# Pairing with a Strand Beside an Acidic Helix: A Worked Example

The target was an ArsD family protein from *Listeria booriae*, possibly one domain of a longer chain; ArsD proteins are arsenic metallochaperones, which carry arsenite to an export pump. The binder was a minibinder of 87 residues.

Target sequence: MIKLVFLLDSRESLKQSDEVELELFNIIFDKEFQEGHLFVKEEQIVLDAFYLEDSLEPFLKNDEVIRLLKKDGSKALPITLQDEEIISTKKLPSVDDFSKIFDMGIAVQYSDEE

Starting binder sequence: MKRKPKFILIARPVEENGNPMLKAFLKIKTKKGETLNRSFKAPPEEFRDKILEILKELKDEVEEEVIEEIKEQIEKIVEFVEKLIEN

Backbone model:
């Protein structure tokens, strides 16, 4: 079992994330996405998301998270944990991170903008 | 600076009754700026044709450049998935 935990500031601040990573975040929490096993992998991925605006308790379970929150405050968020190890801070995980964690192919094309 | 996607295509290998399948999620921005969502599950050998079928249905609503880029990306995703199944 692989545990992936998202520690987030608020639902409003989450909407300020880069749109690609935010959309990937929404997709992985979709019930239809979570059905089935990865073909080459027998481990189940368990997802949780916790918001600082709701409760502090989930954030106090990891000493390194506590240290980052003391250092940067809410600016340290989002923080993502994979099996209690921090894999991303200040932003949602990257497209490459999502691809590797979920063993999935991801193709994205970005707009040309200023 | 926020980067906005023209499309996101995801193919996730899954198993159904002992058979390999691909769960696909396609999000595409239209000419009007709307986001269209399509999802399906298909055997790996049917993945390419299924995506092409969806693109054909959307050809009037989506910029041709975007459709062509998705077509190019299909091969990368098929290659990636084939490596996962092989392992």
């Amino acid at each position: 079992m692989i545990k992936l935990v998202f520690l987030l500031d608020s639902r409003e601040s989450l909407k300020q994330s880069d749109e690609v990573e935010l959309e990937l975040f929404n997709i992985i929490f979709d019930k239809e996405f979570q059905e089935g096993h990865l073909f080459v992998k027998e481990e189940q991925i368990v997802l949780d998301a916790f918001y600082l605006e709701d409760s502090l308790e989930p954030f106090l379970k990891n000493d390194e998270v506590i240290r980052l929150l003391k250092k940067d405050g809410s600016k340290a968020l989002p923080i993502t944990l994979q099996d209690e190890e921090i894999i991303s801070t200040k932003k949602l995980p990257s497209v490459d991170d999502f691809s590797k964690i979920f063993d999935m192919g991801i193709a994205v094309q970005y707009s040309d903008e200023e | 600076m926020k980067r906005k996607p023209k499309f996101i295509l995801i193919a996730r290998p899954v198993e159904e009754n002992g058979n390999p399948m691909l769960k696909a999620f396609l999000k595409i921005k239209t000419k009007k700026g709307e986001t269209l969502n399509r999802s399906f599950k298909a055997p790996p050998e049917e993945f390419r044709d299924k995506i092409l079928e969806i693109l054909k249905e959307l050809k009037d609503e989506v910029e041709e450049e975007v459709i062509e880029e998705i077509k190019e990306q299909i091969e990368k995703i098929v290659e990636f998935v084939e490596k996962l199944i092989e392992n």

The site poses a mixed chemical problem. One target strand, Gly105 to Asp112, offers its backbone for pairing. Beside it lie greasy side chains (Leu24, Ile27, Phe33, Phe39, Met104) and a scatter of acids (Glu19, Glu23, Glu32, Glu35). A binder must pair with the strand, cover the grease and answer the negative charge.

The starting binder laid its first strand along the target strand, with backbone hydrogen bonds from Lys4, Lys6, Phe7, Leu9 and Ala11. Its second strand faced the acidic helix, and its second helix covered the region around Met104 and Gly105. Both the structures and the verdicts on binding below were computed, not measured in a laboratory.

## Arg12 to Glu with Val81 to Leu

Binding affinity following Arg12 to Glu and Val81 to Leu was predicted to turn out lower. In the template, Arg12 on the first strand hydrogen-bonded to the backbone of the target's Phe33 and lay against Phe33, Leu38 and Met104. Val81, on the second helix, had no steady contact. The double mutant gave no pose reliable enough to describe. Losing the long basic side chain probably hurt, but the pair was not separated. The template stayed.

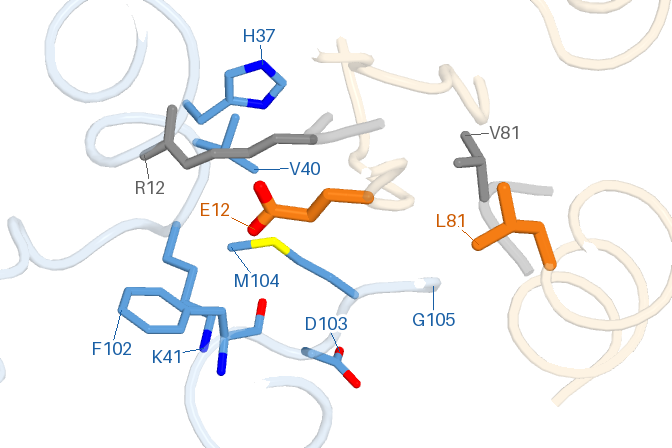
Arg12 to Glu and Val81 to Leu, with the old side chains in gray, the new ones in orange and target residues, including His37, Asp103 and Met104, in blue. Only one of the repeated predictions is pictured each time, with dashes for its possible hydrogen bonds; the text counts only contacts that most of the models share.

## Ile10 to Thr with Arg12 to Glu

Against the template, Ile10 to Thr with Arg12 to Glu was predicted to leave a poorer binder. Ile10 had sat on the first strand among the target's Leu24, Ile27, Met104 and Ile106. Threonine is smaller and more polar, a plausible handicap in such a greasy pocket, yet Arg12 changed as well and the mutant again lacked a dependable pose. The template was kept.

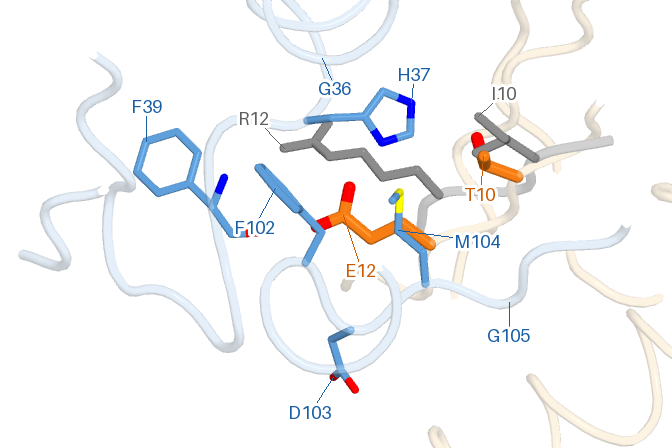
Ile10 to Thr and Arg12 to Glu, near the target's Phe39, Asp103 and Met104.

## Lys6 to Gln

Once Lys6 to Gln was introduced, the interaction between binder and target was predicted to persist unaltered. Both residues kept the backbone pairing with the target's Gln109 and the contacts with Gln109, Tyr110 and Ser111. The positive charge had no salt bridge here, which may be why its removal cost nothing. The mutation was not carried forward.

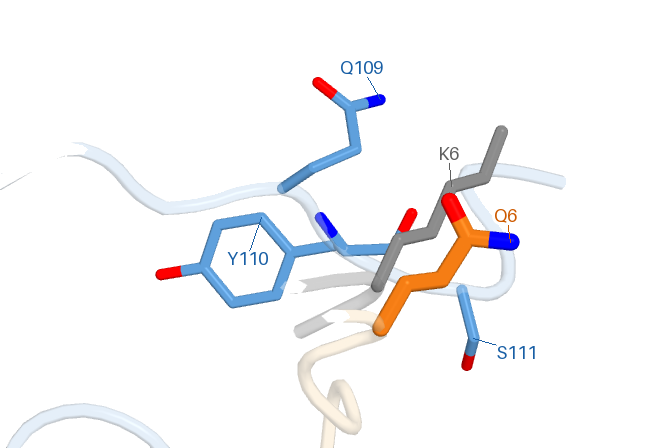
Lys6 to Gln, beside the target's Gln109, Tyr110 and Ser111.

## Leu9 to Tyr

Binding affinity following Leu9 to Tyr was predicted to turn out unchanged. Residue 9 met the target's Ala107 through its backbone, and that pairing survived. Lys2 gained hydrogen bonds to the backbone of Gln16 and Ser17, while Phe7 and Ile77 lost some packing. Since the side chain at position 9 made no listed contact before or after, its identity may have mattered little. The template stayed.

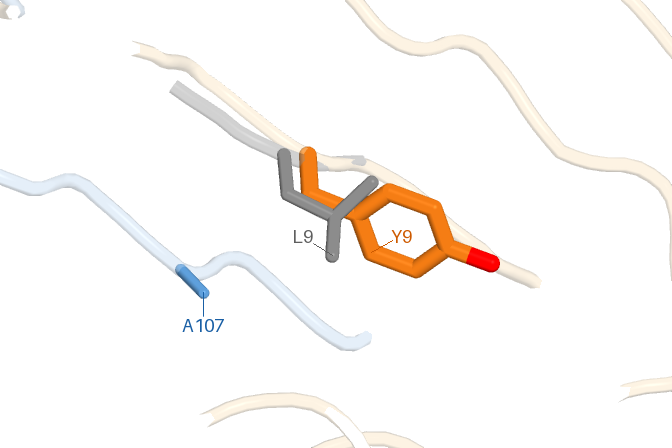
Leu9 to Tyr, opposite the target's Ala107.

## Leu9 to Phe with Glu69 to Arg

Against the template, Leu9 to Phe with Glu69 to Arg was predicted to leave the binder unchanged. Phe9 preserved the backbone pairing with Ala107. On the second helix, Glu69 had rested on the target's Gln109, and Arg69 made only a faint contact there. That contact was presumably minor, though two mutations could also have offset each other. Neither was carried forward.

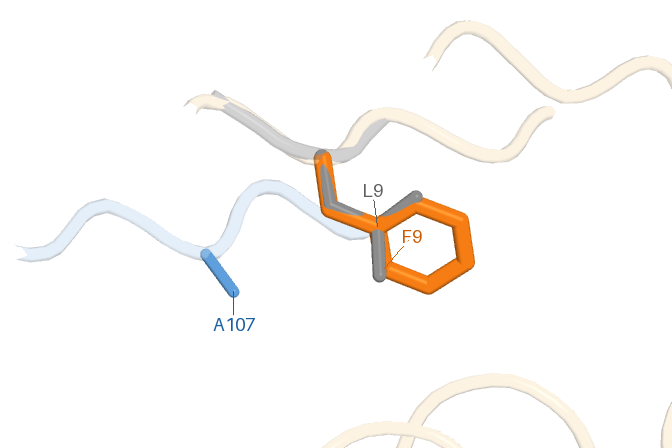
Leu9 to Phe, opposite the target's Ala107.

## Lys4 to Ile with Leu84 to Gln

Once Lys4 to Ile and Leu84 to Gln were introduced, the interaction was predicted to persist unaltered. Ile4 kept the paired backbone hydrogen bond with the target's Ser111 but lost Lys4's contact with Glu19. Gln84, near the end of the second helix, gave up Leu84's packing on Val40 and touched Asp103 only lightly. The contacts do not explain why these losses carried no predicted cost. The template stayed.

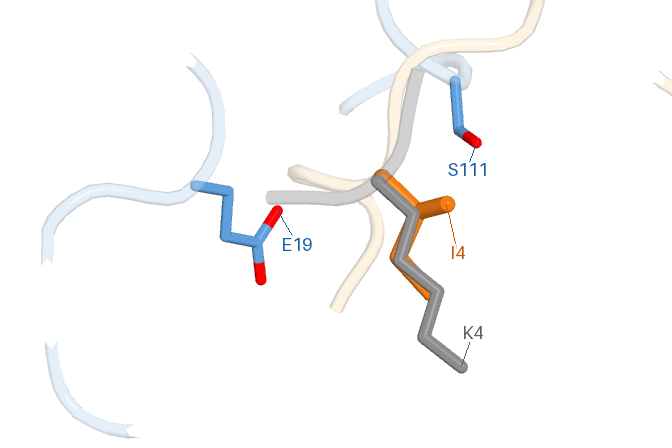
Lys4 to Ile, near the target's Glu19 and Ser111, with the old binder laid onto the new pose.

## Gln73 to Arg with Leu84 to Phe

Binding affinity following Gln73 to Arg and Leu84 to Phe was predicted to turn out unchanged. On the second helix, Arg73 still packed against the target's Ala107 and added a hydrogen bond to the backbone of Val108. Phe84 reproduced Leu84's contacts with Val40 and Asp103, as one bulky nonpolar side chain may do for another. The extra hydrogen bond brought no predicted gain, and the template was kept.

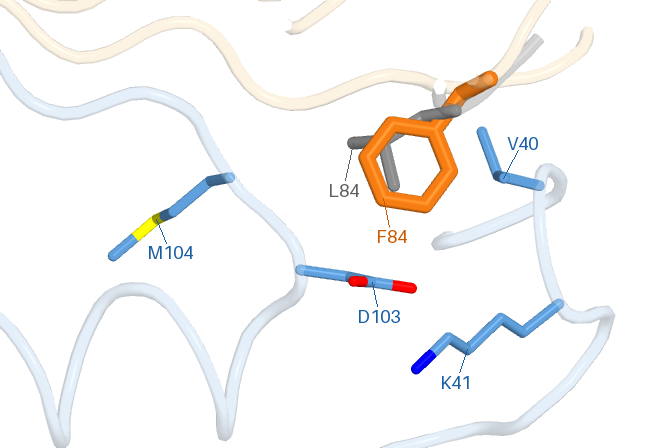
Leu84 to Phe, near the target's Val40, Asp103 and Met104.

## Ile10 to Met with Pro20 to Leu

Against the template, Ile10 to Met with Pro20 to Leu was predicted to leave the binder unchanged. Met10 retained all of Ile10's contacts and added the target's Phe33, consistent with its nonpolar character. Leu20, on the second strand, lost Pro20's contact with Phe39. Arg12 exchanged its hydrogen bond to the backbone of Phe33 for one to that of Phe39. The template stayed.

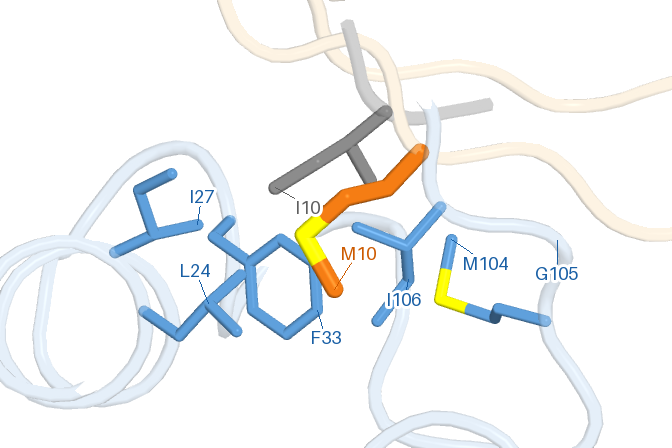
Ile10 to Met, among the target's Leu24, Ile27, Phe33 and Met104.

## Glu65 to Val

Once Glu65 to Val was introduced, the interaction was predicted to persist unaltered. Residue 65, on the second helix, had no steady contact with the target in either form. The only listed change was the loss of Met1's packing on the target's Glu114. A position away from the interface would be expected to have little influence. The mutation was not carried forward.

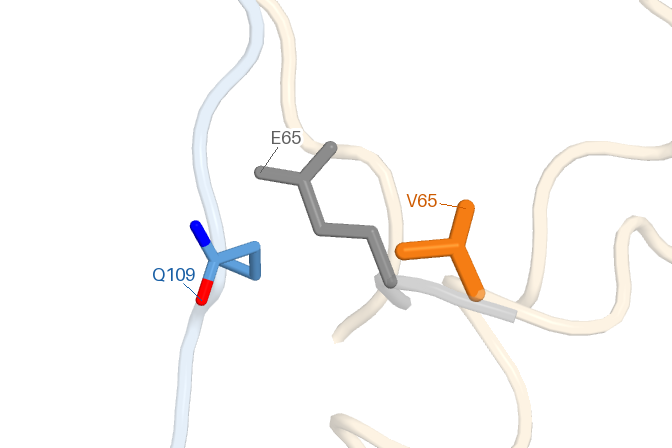
Glu65 to Val, with the target's Gln109 nearby.

## Pro5 to Ile with Lys27 to Glu

Binding affinity following Pro5 to Ile and Lys27 to Glu was predicted to turn out much higher. Pro5, on the first strand, had touched only the target's Val20. Ile5 packed against Glu19, Val20 and Glu23, and its backbone hydrogen-bonded to Glu19. On the second strand, Glu27 replaced a salt bridge to the target's Glu23 with a like charge. The broader contact of Ile5 probably helped, but the pair does not isolate its effect. Both mutations entered the template.

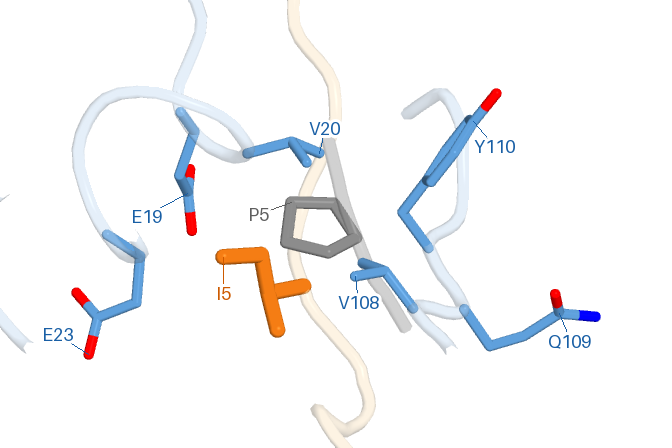
Pro5 to Ile, near the target's Glu19, Val20 and Glu23.

## Leu9 to Ala with Arg12 to Asn

Against the new template, Leu9 to Ala with Arg12 to Asn was predicted to leave a poorer binder. Ala9 kept its backbone pairing with Ala107. Arg12 had hydrogen-bonded to the backbone of the target's His37; the shorter, uncharged Asn12 still hydrogen-bonded to His37 and packed on Met104. Arg3 also shifted, giving up salt bridges with Asp18 and Glu21 for one with Asp112. Asparagine's smaller reach may have contributed, but the two mutations were not separated. The template stayed.

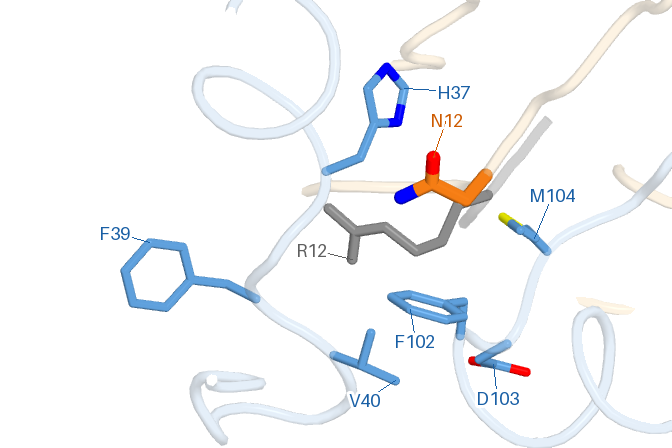
Arg12 to Asn, near the target's His37, Asp103 and Met104.

## Arg3 to Trp

Once Arg3 to Trp was introduced, the interaction was predicted to weaken greatly. Arg3, early in the first strand, had formed salt bridges with the target's Asp18 and Glu21, packed on Val20 and Tyr110, and hydrogen-bonded to Tyr110. Trp3 lay against Tyr110, Ser111 and Asp112 instead. Its aromatic bulk carries no charge to answer the two acids, a likely reason for the decline. The template was retained.

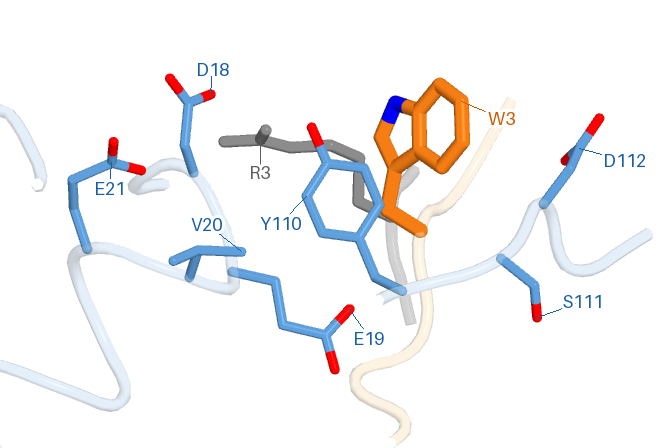
Arg3 to Trp, near the target's Asp18, Glu21 and Tyr110.

## Leu9 to Tyr with Glu69 to Lys

Binding affinity following Leu9 to Tyr and Glu69 to Lys was predicted to turn out much lower. Yet Tyr9 kept its pairing with Ala107, and Lys69 still packed on the target's Gln109. Elsewhere, Arg3 lost its salt bridges with Asp18 and Glu21. The direct contacts do not explain so large a fall, nor do they show which mutation mattered. The template stayed.

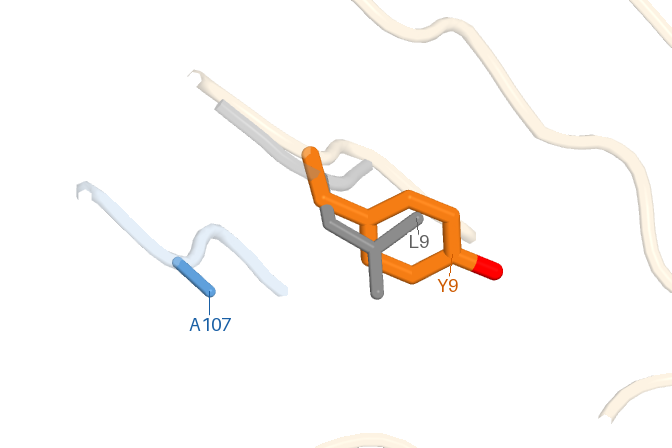
Leu9 to Tyr, opposite the target's Ala107.

## Arg12 to Pro

Against the template, Arg12 to Pro was predicted to leave a far poorer binder. Pro12 lost the hydrogen bond to the backbone of His37 and the packing on Met104, touching the target's Asp103 instead. The whole pose shifted, and Arg3 lost its salt bridge with Asp18. Proline is small and uncharged, so it probably could not replace arginine's long, basic reach. The template was kept.

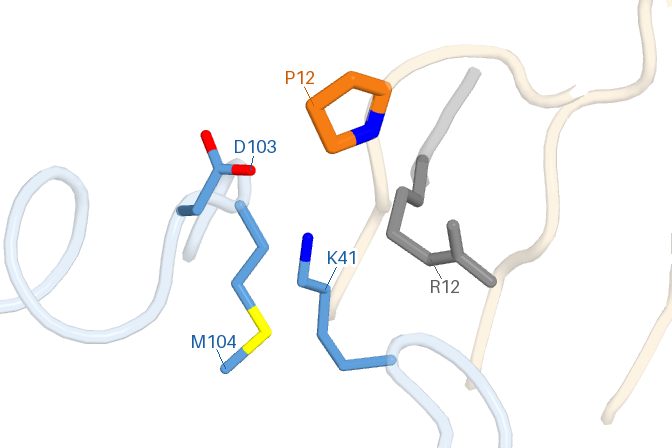
Arg12 to Pro, near the target's Asp103 and Met104, with the old binder laid onto the new pose.

## Ala11 to Val with Glu15 to Lys

Once Ala11 to Val and Glu15 to Lys were introduced, the interaction was predicted to strengthen. Val11 preserved the backbone pairing with the target's Gly105. Glu15, farther along the first strand, had made no steady contact; Lys15 packed on Phe39 and formed a salt bridge with Glu42. Opposite charge offers a sensible reason for the gain, though Val11 may have shared in it. Both mutations joined the template.

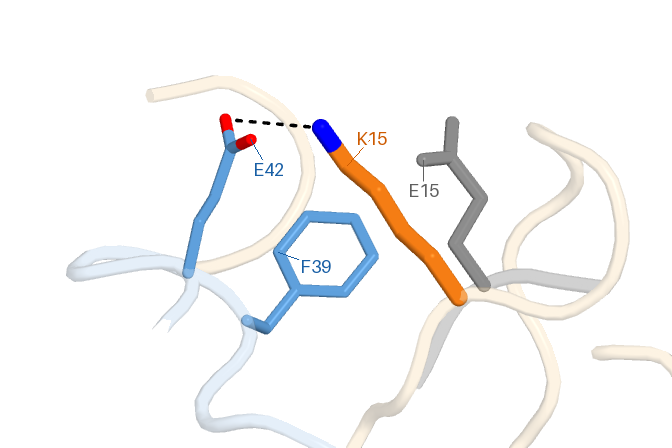
Glu15 to Lys, near the target's Phe39 and Glu42, with the old binder laid onto the new pose.

## Glu27 to Lys

Binding affinity following Glu27 to Lys was predicted to turn out higher. This mutation restored the starting residue on the second strand. Glu27 had faced the target's Glu23 with like charge; Lys27 formed a salt bridge with it and also packed on Ile27. Replacing repulsion with attraction is the likely reason. Lys27 entered the template, alongside Ile5, Val11 and Lys15.

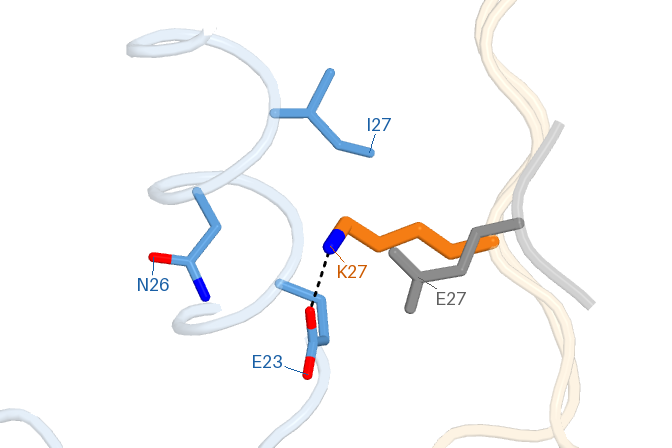
Glu27 to Lys, near the target's Glu23, Asn26 and Ile27.

## Phe80 to Tyr with Leu84 to Lys

Against the template, Phe80 to Tyr with Leu84 to Lys was predicted to leave a far poorer binder. On the second helix, Tyr80 kept Phe80's contacts with the target's Met104 and Gly105. Lys84 exchanged Leu84's packing on Val40, Asp103 and Met104 for a salt bridge with Asp103. Added polarity on this greasy face may have hurt, but the contacts do not settle which mutation was responsible. The template stayed.

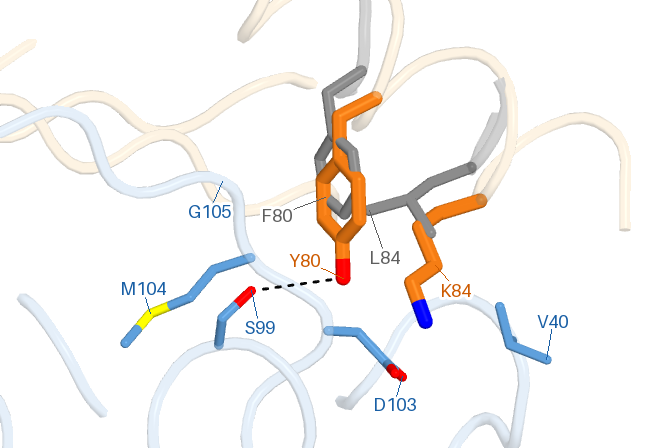
Phe80 to Tyr and Leu84 to Lys, near the target's Val40, Asp103 and Met104.

## Val11 to His with Pro13 to Lys

Once Val11 to His and Pro13 to Lys were introduced, the interaction was predicted to weaken. His11 kept the backbone pairing with Gly105 and packed on it. Lys13 lost Pro13's contact with the target's Phe39, while Lys23 and Lys41 gained salt bridges with Glu35. Exchanging a nonpolar side chain for a charged one beside Phe39 may have been unfavorable, though His11 could also have contributed. The template was unchanged.

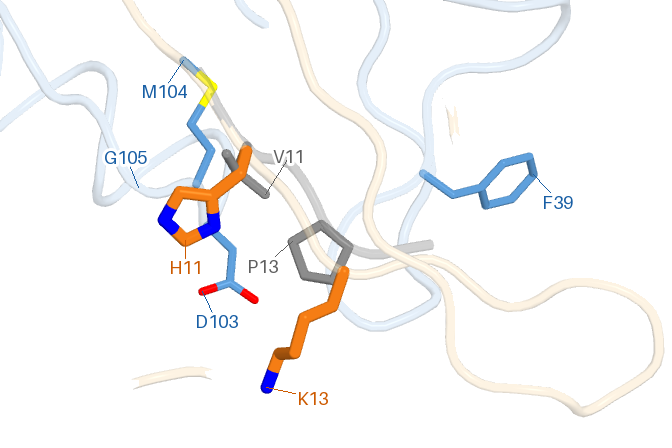
Val11 to His and Pro13 to Lys, near the target's Phe39, Met104 and Gly105.

## The Final Design

The best design was the template carrying Pro5 to Ile, Ala11 to Val and Glu15 to Lys, with Lys27 as at the start. Its predicted binding was far better than the starting binder's.

Final binder sequence: MKRKIKFILIVRPVKENGNPMLKAFLKIKTKKGETLNRSFKAPPEEFRDKILEILKELKDEVEEEVIEEIKEQIEKIVEFVEKLIEN

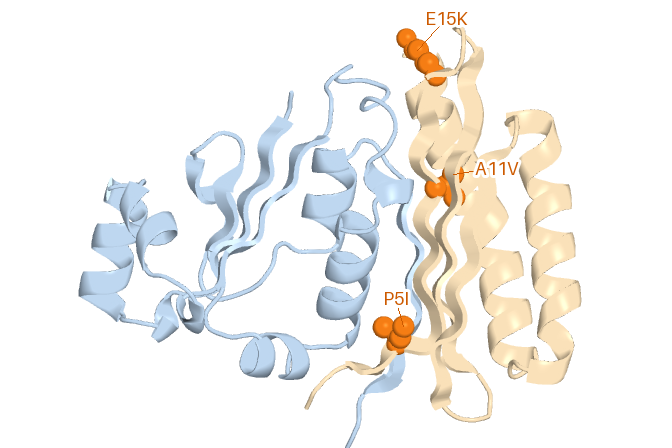
The whole final complex, with the target in pale blue, the binder in pale orange and the side chains that differ from the start as orange spheres.

## What This Target Wants from a Binder

The predictions favor a first strand that pairs with the target's Gly105 to Ser111 through its backbone. Where only that backbone meets the target, the side chain can be flexible: Leu9 to Tyr alone was neutral, although a later pairing with Glu69 to Lys was not.

Basic side chains suit the acidic surroundings when they are well placed. Arginine is favored at position 3, near Asp18 and Glu21, and at position 12, where glutamate, asparagine and proline all fared worse, proline even on its own. Lysine is favored over glutamate at position 27, facing Glu23. Lys15 looks useful near Glu42, but it was tested only with Val11. Charge is not needed everywhere, since Lys6 to Gln was neutral.

Nonpolar side chains suit the greasy patches. Isoleucine at position 5 looks promising, though it arrived with another mutation. Position 10 accepted methionine in a neutral pair, while threonine appeared only in a losing one. On the second helix, Phe80 and Leu84 are the safer choice over tyrosine and lysine together, although position 84 tolerated phenylalanine and glutamine in other pairs.

The predictions advise against placing an acid opposite Glu23, replacing Arg3 with a bulky aromatic, or shortening Arg12. They also urge caution about putting lysine at position 13 beside Phe39, and about counting a new salt bridge as a gain when it costs packing.